Mutating a minibinder against a Chlorella PUB domain-containing protein

The target was a PUB domain-containing protein from Chlorella desiccata, possibly a single domain of it.

Target sequence: MDEVHKKWAEVELPTASGKNTEDQAKIAAARKQIIKVVNWDLNDDKHRKSPQIKDTVTYLRRILENIRDNPTEKKYRKIRITNATFGKHVRDAPGGEAFLIQAGWHAAVVDHERYFIFESQPDTLQWSIFEEACKELAKLDTVLDAKLGRNSGDKKAEIEKRREAARIAIEEDKELRHARFKYTDS

Starting binder sequence: MSPGSPAGRRKARRLRRLIERALELKRRARDDEEAQREFRRAARRLARALARSPEVVDEEMALTIASLYLFSGGFGTDPEVARILKAFV

Structure prediction before any mutation:
Amino acid sequence: MDEVHKKWAEVELPTASGKNTEDQAKIAAARKQIIKVVNWDLNDDKHRKSPQIKDTVTYLRRILENIRDNPTEKKYRKIRITNATFGKHVRDAPGGEAFLIQAGWHAAVVDHERYFIFESQPDTLQWSIFEEACKELAKLDTVLDAKLGRNSGDKKAEIEKRREAARIAIEEDKELRHARFKYTDS
Amino acid sequence: MSPGSPAGRRKARRLRRLIERALELKRRARDDEEAQREFRRAARRLARALARSPEVVDEEMALTIASLYLFSGGFGTDPEVARILKAFV
């Protein structure tokens, strides 16, 4: 069977060991917890307005992306808990501290001050989980931008852009349906 | 097809029902594994309907579909379903 679906299943054969499989299961479990915090706690649009949620997401993304893009810079790895900006956007925001904990931060006391500290290094399991946290924040940010753009922008042009994207996705889905058809659920 | 036609209006009503079902399941899916499985199936049905009739999607539907995209991937949703939902973001 040489279909696109089977080809995808065969593309990634990085190792013969079971270690990568166990790590993948741990990453998947961590991603699930991150998604719960992001979708039900950070994105609490029942009690917070989209601009407030966006501010928290923007601040959290800056924290994570500074580390991702500068993994050797120690200054990005500590956040003083009493910092006013951190308090406003994260400590006092639903899900903010829970998100950092799920992404790999831990609380510590250094020189009589309380900090959130991120100690994970590239090429570790914890770094892979951290990267999943970056991805989930980026997804939420994209949706928030869409919500804010709809409320302020040219709705006709935006709808047509989305209709065109759907036409493209339909065409791409047709290429994949051959393999998926053999595994059709009910 | 014209979104304002009788057939277009029927397809729009079906899409709204599929969206509402997926939202209902999302509300339970935080810690309910059966709701997560039902959500995966509902999202698949929604994606299939979207793929057939994207022209009937209005602004409110698109925003709601974008919100459903947030739950893709982590709940075992097929990559094809996630891709279709993402198109409305």

All structures and binding effects described here were computed, not measured.

The first mutant was R30N+E59R. Binder Arg30 had hydrogen-bonded to target Lys36, packed against Trp40 and formed a salt bridge with Asp41, while binder Glu59 lay against target Lys155 and Ile159. In the prediction, the pair appeared to impair binding severely relative to the starting design, the initial reference. No reliable pose emerged. Asparagine cannot form a salt bridge, and arginine near Lys155 could be repelled, so either mutation might have been responsible.

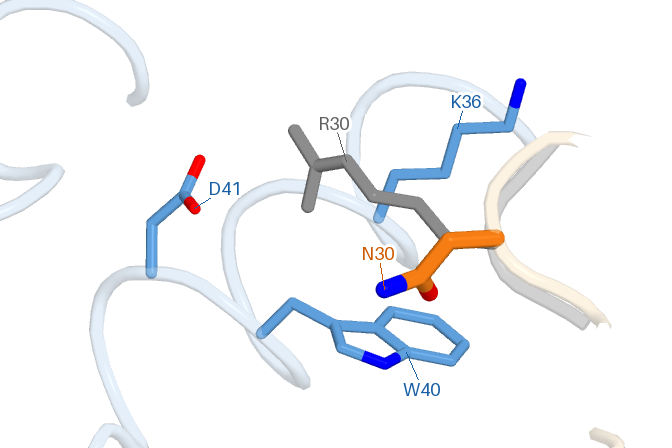
R30N overlaid on the reference pose by target Lys36, Trp40 and Asp41, with the old side chain gray, the new one orange and target residues blue. The close-ups each come from a single predicted structure, whose polar contacts are dashed; only those that persist from model to model count as bonds in the text.

S67M replaced a serine in binder helix 3 that grazed target Val143. This form was predicted to grip the target less tightly. Met67 packed against Val143, but the binder shifted, and its Ala66, Tyr69 and Leu70 lost packing with target Val143, Lys139 and Leu140, respectively. The new contact may have cost more than it supplied.

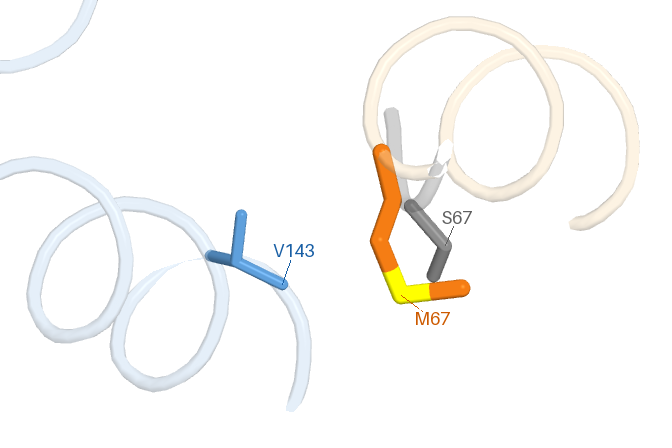
S67M beside target Val143.

E59G+F88Y altered Glu59, next to target Lys155 and Ile159, and Phe88, which rested on target Ala166. The computed effect was to reduce binding, and the binder could not be placed with confidence. Glycine may have loosened helix 3, or the tyrosine hydroxyl may have suited its nonpolar neighbor poorly.

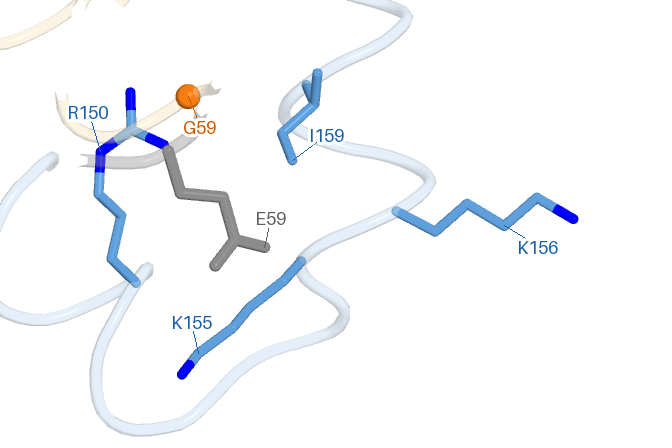
E59G overlaid on the reference pose near target Lys155 and Ile159.

R30Q+V81P changed Arg30, the partner of target Lys36, Trp40 and Asp41, along with Val81, which had no lasting target contact. Against the reference, it was predicted to lose heavily. The pose was unresolved. Glutamine lacks the charge to pair with Asp41, but proline could also have disrupted binder helix 4.

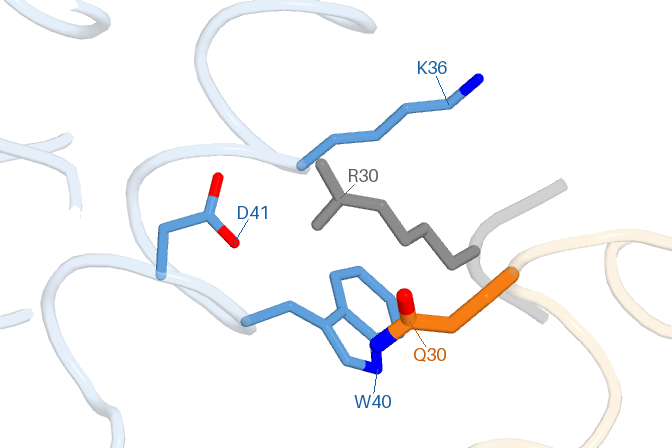
R30Q overlaid on the reference pose by target Lys36, Trp40 and Asp41.

L70K+S72A replaced Leu70, packed against target Lys139, Leu140 and Val143, and Ser72, which shared a backbone hydrogen bond with Lys139. The pair appeared to weaken modelled binding greatly, leaving no dependable pose. A positive charge on a hydrophobic patch beside a lysine was a plausible cause, although S72A was not tested alone.

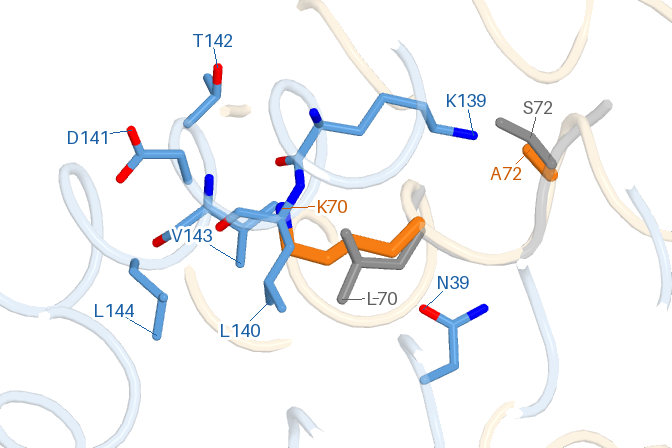
L70K+S72A overlaid on the reference pose near target Lys139, Leu140 and Val143.

E33R+E59K reversed the charges of Glu33, which made no persistent target contact, and Glu59, beside target Lys155 and Ile159. This form was expected to grip far less tightly, and its position was uncertain. The target's basic residues probably favored an acid at binder position 59, though each replacement there had come with another mutation.

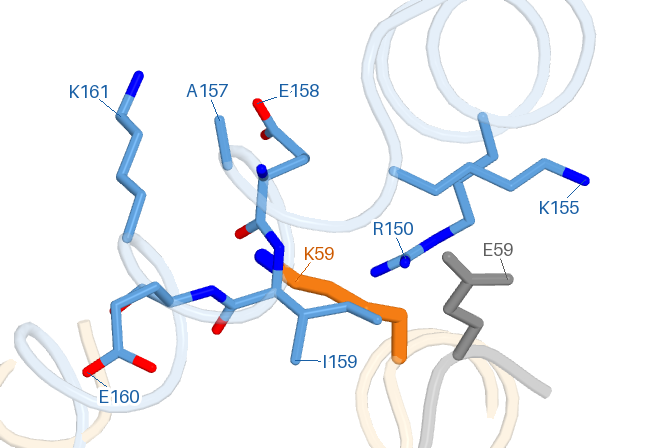
E59K overlaid on the reference pose near target Arg150, Lys155 and Ile159.

T64D changed a helix 3 threonine with no stable target contact. It boosted predicted binding greatly and became the reference. Asp64 made no stable contact either, but binder Lys26 gained a hydrogen bond to target Asn39 and binder Leu70 reached target Val38, while some other packing was lost. The contacts did not readily explain so large a gain.

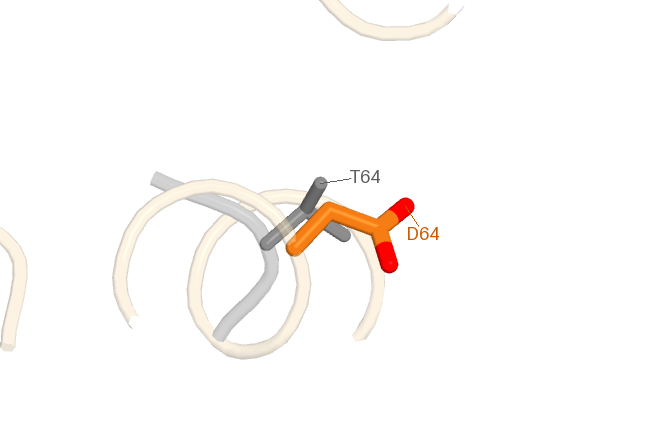
T64D, with no target residue close enough to draw.

K26R+E55R, made on the T64D reference, altered Lys26, bonded to target Asn39, and Glu55, which shared a backbone hydrogen bond with target Arg163. By prediction, it lost to the reference by a wide margin. Arg26 only brushed target Asn39, Trp40 and Asn43, and Arg55 sat near target Arg167. Both the lost hydrogen bonds and charge repulsion could have contributed.

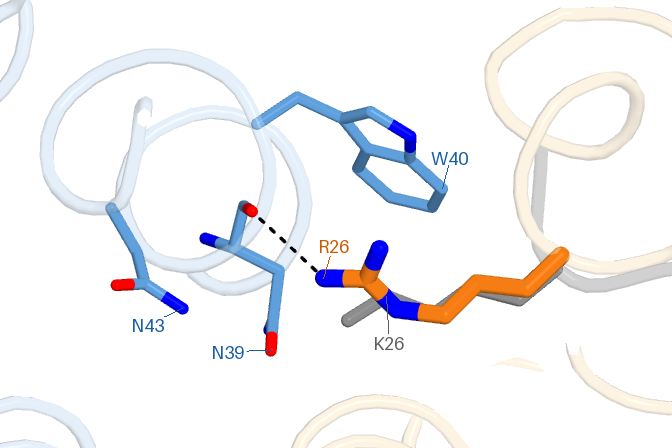
K26R beside target Asn39, Trp40 and Asn43.

L50I changed a helix 2 leucine in marginal contact with target Ile170. It appeared to impair computed binding. Ile50 remained just as peripheral, but binder Lys26 traded its contacts with target Asn39 for a backbone hydrogen bond with Trp40, and binder Tyr69 left target Lys139. The effect was presumably indirect.

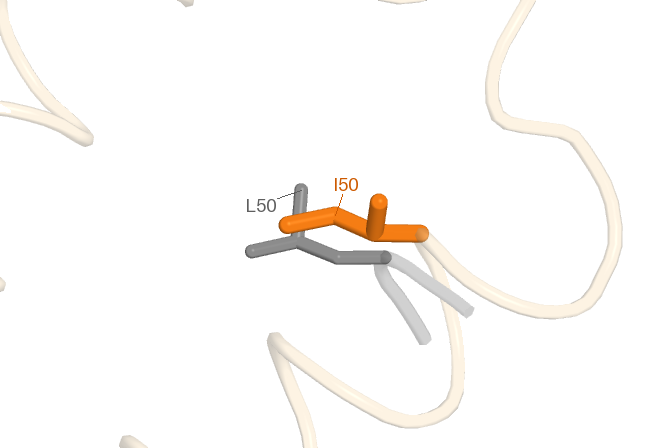
L50I, with no target residue near enough to show.

L63I replaced a leucine lying against target Lys147 and Arg150. The resulting binder was modelled as gripping much less tightly. Ile63 kept only Arg150, and the hydrogen bonds from binder Lys26 to target Asn39 and binder Glu55 to target Arg163 disappeared. Side-chain shape here may have influenced how the whole binder sat.

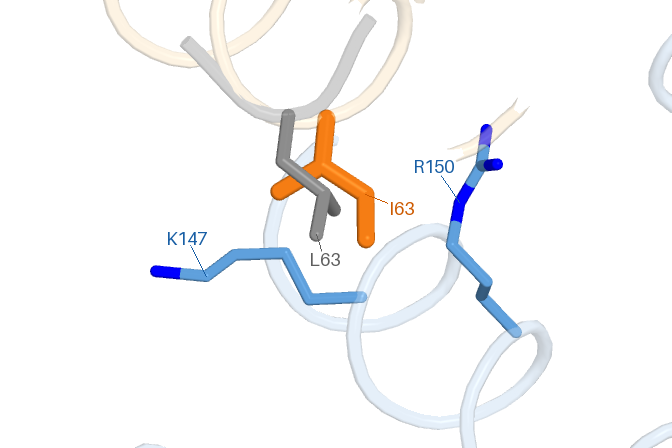
L63I beside target Lys147 and Arg150.

S67Y changed Ser67, which in this reference just reached target Asn39. Its predicted effect was a sharp reduction in binding. Tyr67 packed against target Val143 and Lys147, but the pose moved, separating binder Leu63 from target Arg150 and binder Lys26 from Asn39. The rigid ring was perhaps too bulky to fit without displacing its neighbors.

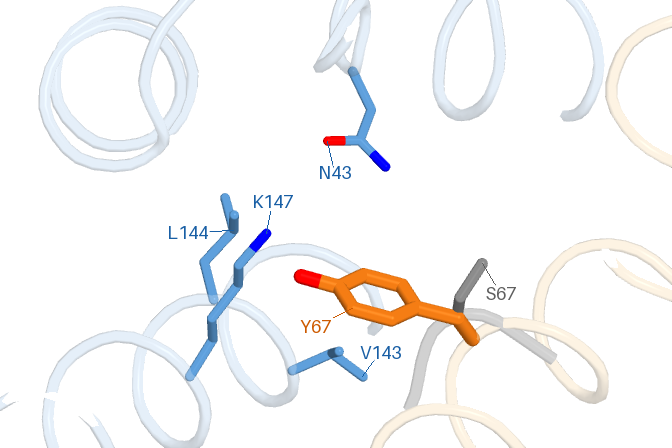
S67Y among target Asn43, Val143, Leu144 and Lys147.

F71A trimmed a helix 3 phenylalanine that contacted target Ile35, Asn39 and Trp40. It won against the reference on predicted binding and was carried forward with T64D. Ala71 touched only Trp40, and the binder resettled, with Lys26 now packing on that tryptophan and forming backbone hydrogen bonds with it and Asn39. Removing the ring may have allowed a better overall fit.

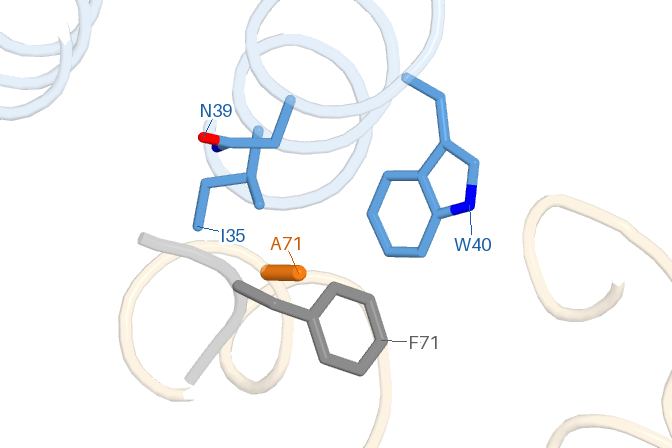
F71A beside target Ile35, Asn39 and Trp40.

R52E reversed the charge of a helix 2 arginine without a regular target partner. It appeared to have essentially no effect on predicted binding and was not retained. Glu52 found no regular partner either, suggesting that charge mattered little here.

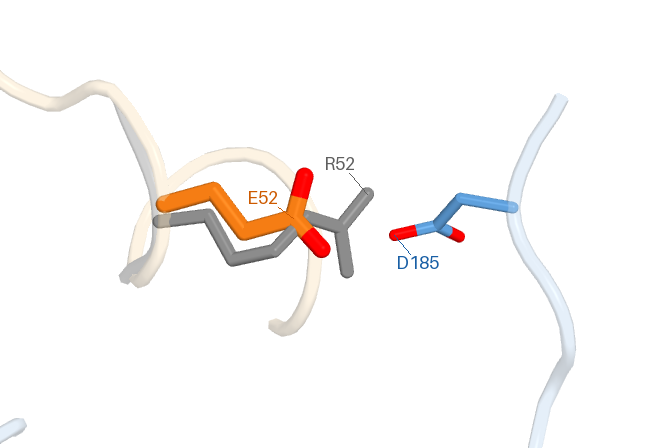
R52E near target Asp185, with the reference binder overlaid on the mutant pose.

F75H replaced a loop phenylalanine resting on target Trp40. This form was computed to grip far less tightly. His75 still met Trp40, but the pose changed, and binder Arg30 lost its packing on target Lys36 while binder Val57 lost a backbone hydrogen bond with target Arg163. The smaller, more polar ring was probably a poorer partner for tryptophan.

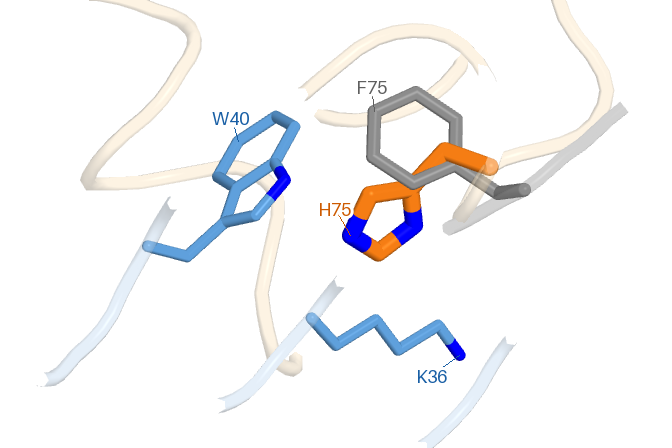
F75H by target Lys36 and Trp40, with the reference binder overlaid on the mutant pose.

A71E put an acid in place of the alanine touching target Trp40. It reduced predicted binding drastically, and no convincing pose was found. Confining a carboxylate beside a hydrophobic ring would probably strip it of water without adequate compensation.

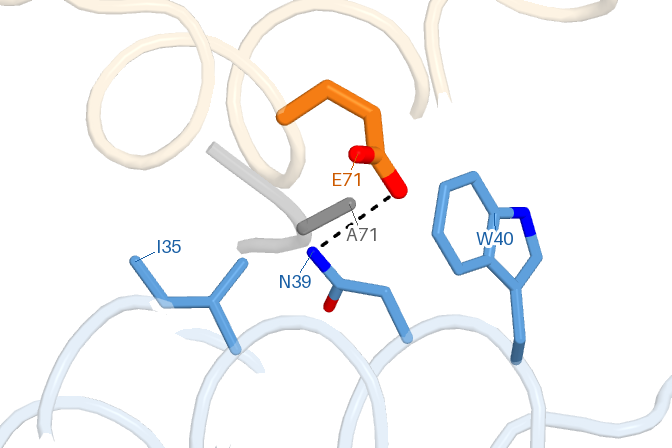
A71E near target Ile35, Asn39 and Trp40.

L63V+S67M changed Leu63, now against target Ala146 and Lys147, and Ser67, which skimmed target Val143 and Lys147. The pair beat the reference in predicted binding and replaced it. Val63 kept both contacts, and Met67 packed against target Leu140 and Val143. As the pose shifted, binder Ala66 and Leu70 joined that patch, and binder Glu59 formed a salt bridge with target Arg163. Valine may have made room for methionine, which had been unfavorable alone, but T64D and F71A had also been added since then.

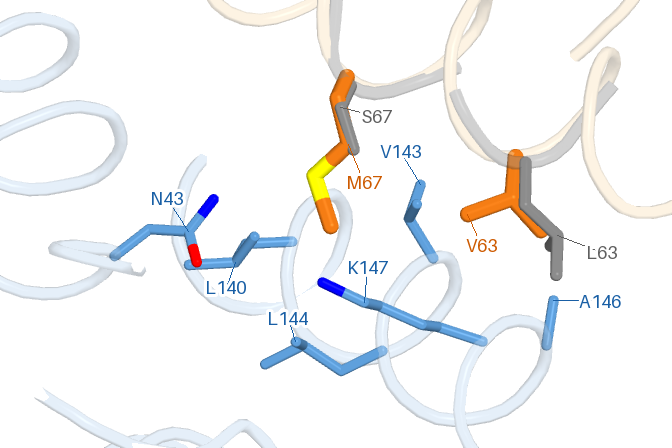
L63V+S67M among target Leu140, Val143, Ala146 and Lys147.

A71E was then tested on this new reference, where Ala71 still touched target Trp40. It appeared to impair predicted binding severely. Glu71 packed against Trp40 in a shifted pose, and binder Leu70 gained contact with target Val143. The cost of burying a charge presumably outweighed that packing.

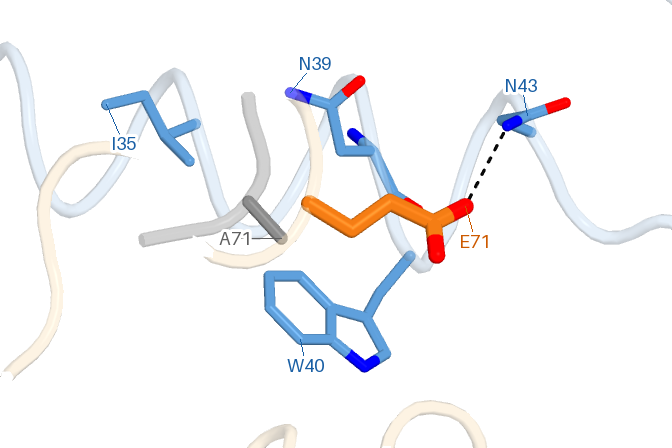
A71E among target Ile35, Asn39, Trp40 and Asn43.

The best design was L63V+T64D+S67M+F71A, which had a confidently modelled interface and was predicted to bind far better than the start.

Final binder sequence: MSPGSPAGRRKARRLRRLIERALELKRRARDDEEAQREFRRAARRLARALARSPEVVDEEMAVDIAMLYLASGGFGTDPEVARILKAFV

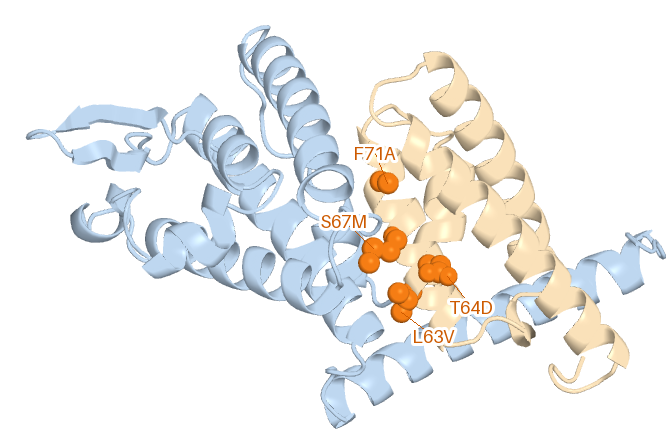
The final complex, with the target pale blue, the binder pale orange and mutated side chains as orange spheres.

The predictions favored nonpolar side chains along binder helix 3: Val63 against target Ala146 and Lys147, and Ala66, Met67 and Leu70 over target Leu140 and Val143. Methionine at 67 was favored only in the later design, together with Val63. Around target Trp40, they favored a small, uncharged residue at binder position 71, a hydrophobic ring at 75 and the long side chains of Lys26 and Arg30.

Complementary charges completed the modelled interface, with binder Arg27, Arg30, Asp31 and Glu59 pairing with target Asp45, Asp41, Lys36 and Arg163, respectively, although none was tested by a single mutation. Binder Phe88 covered target Ile170, and Asp64 was strongly favored without a steady contact of its own. The predictions argued against binder Glu71, His75, Tyr67 and isoleucine at 50 or 63 and, on the weaker evidence of paired mutations, against replacing Arg30 or placing positive charges at 55, 59 or 70.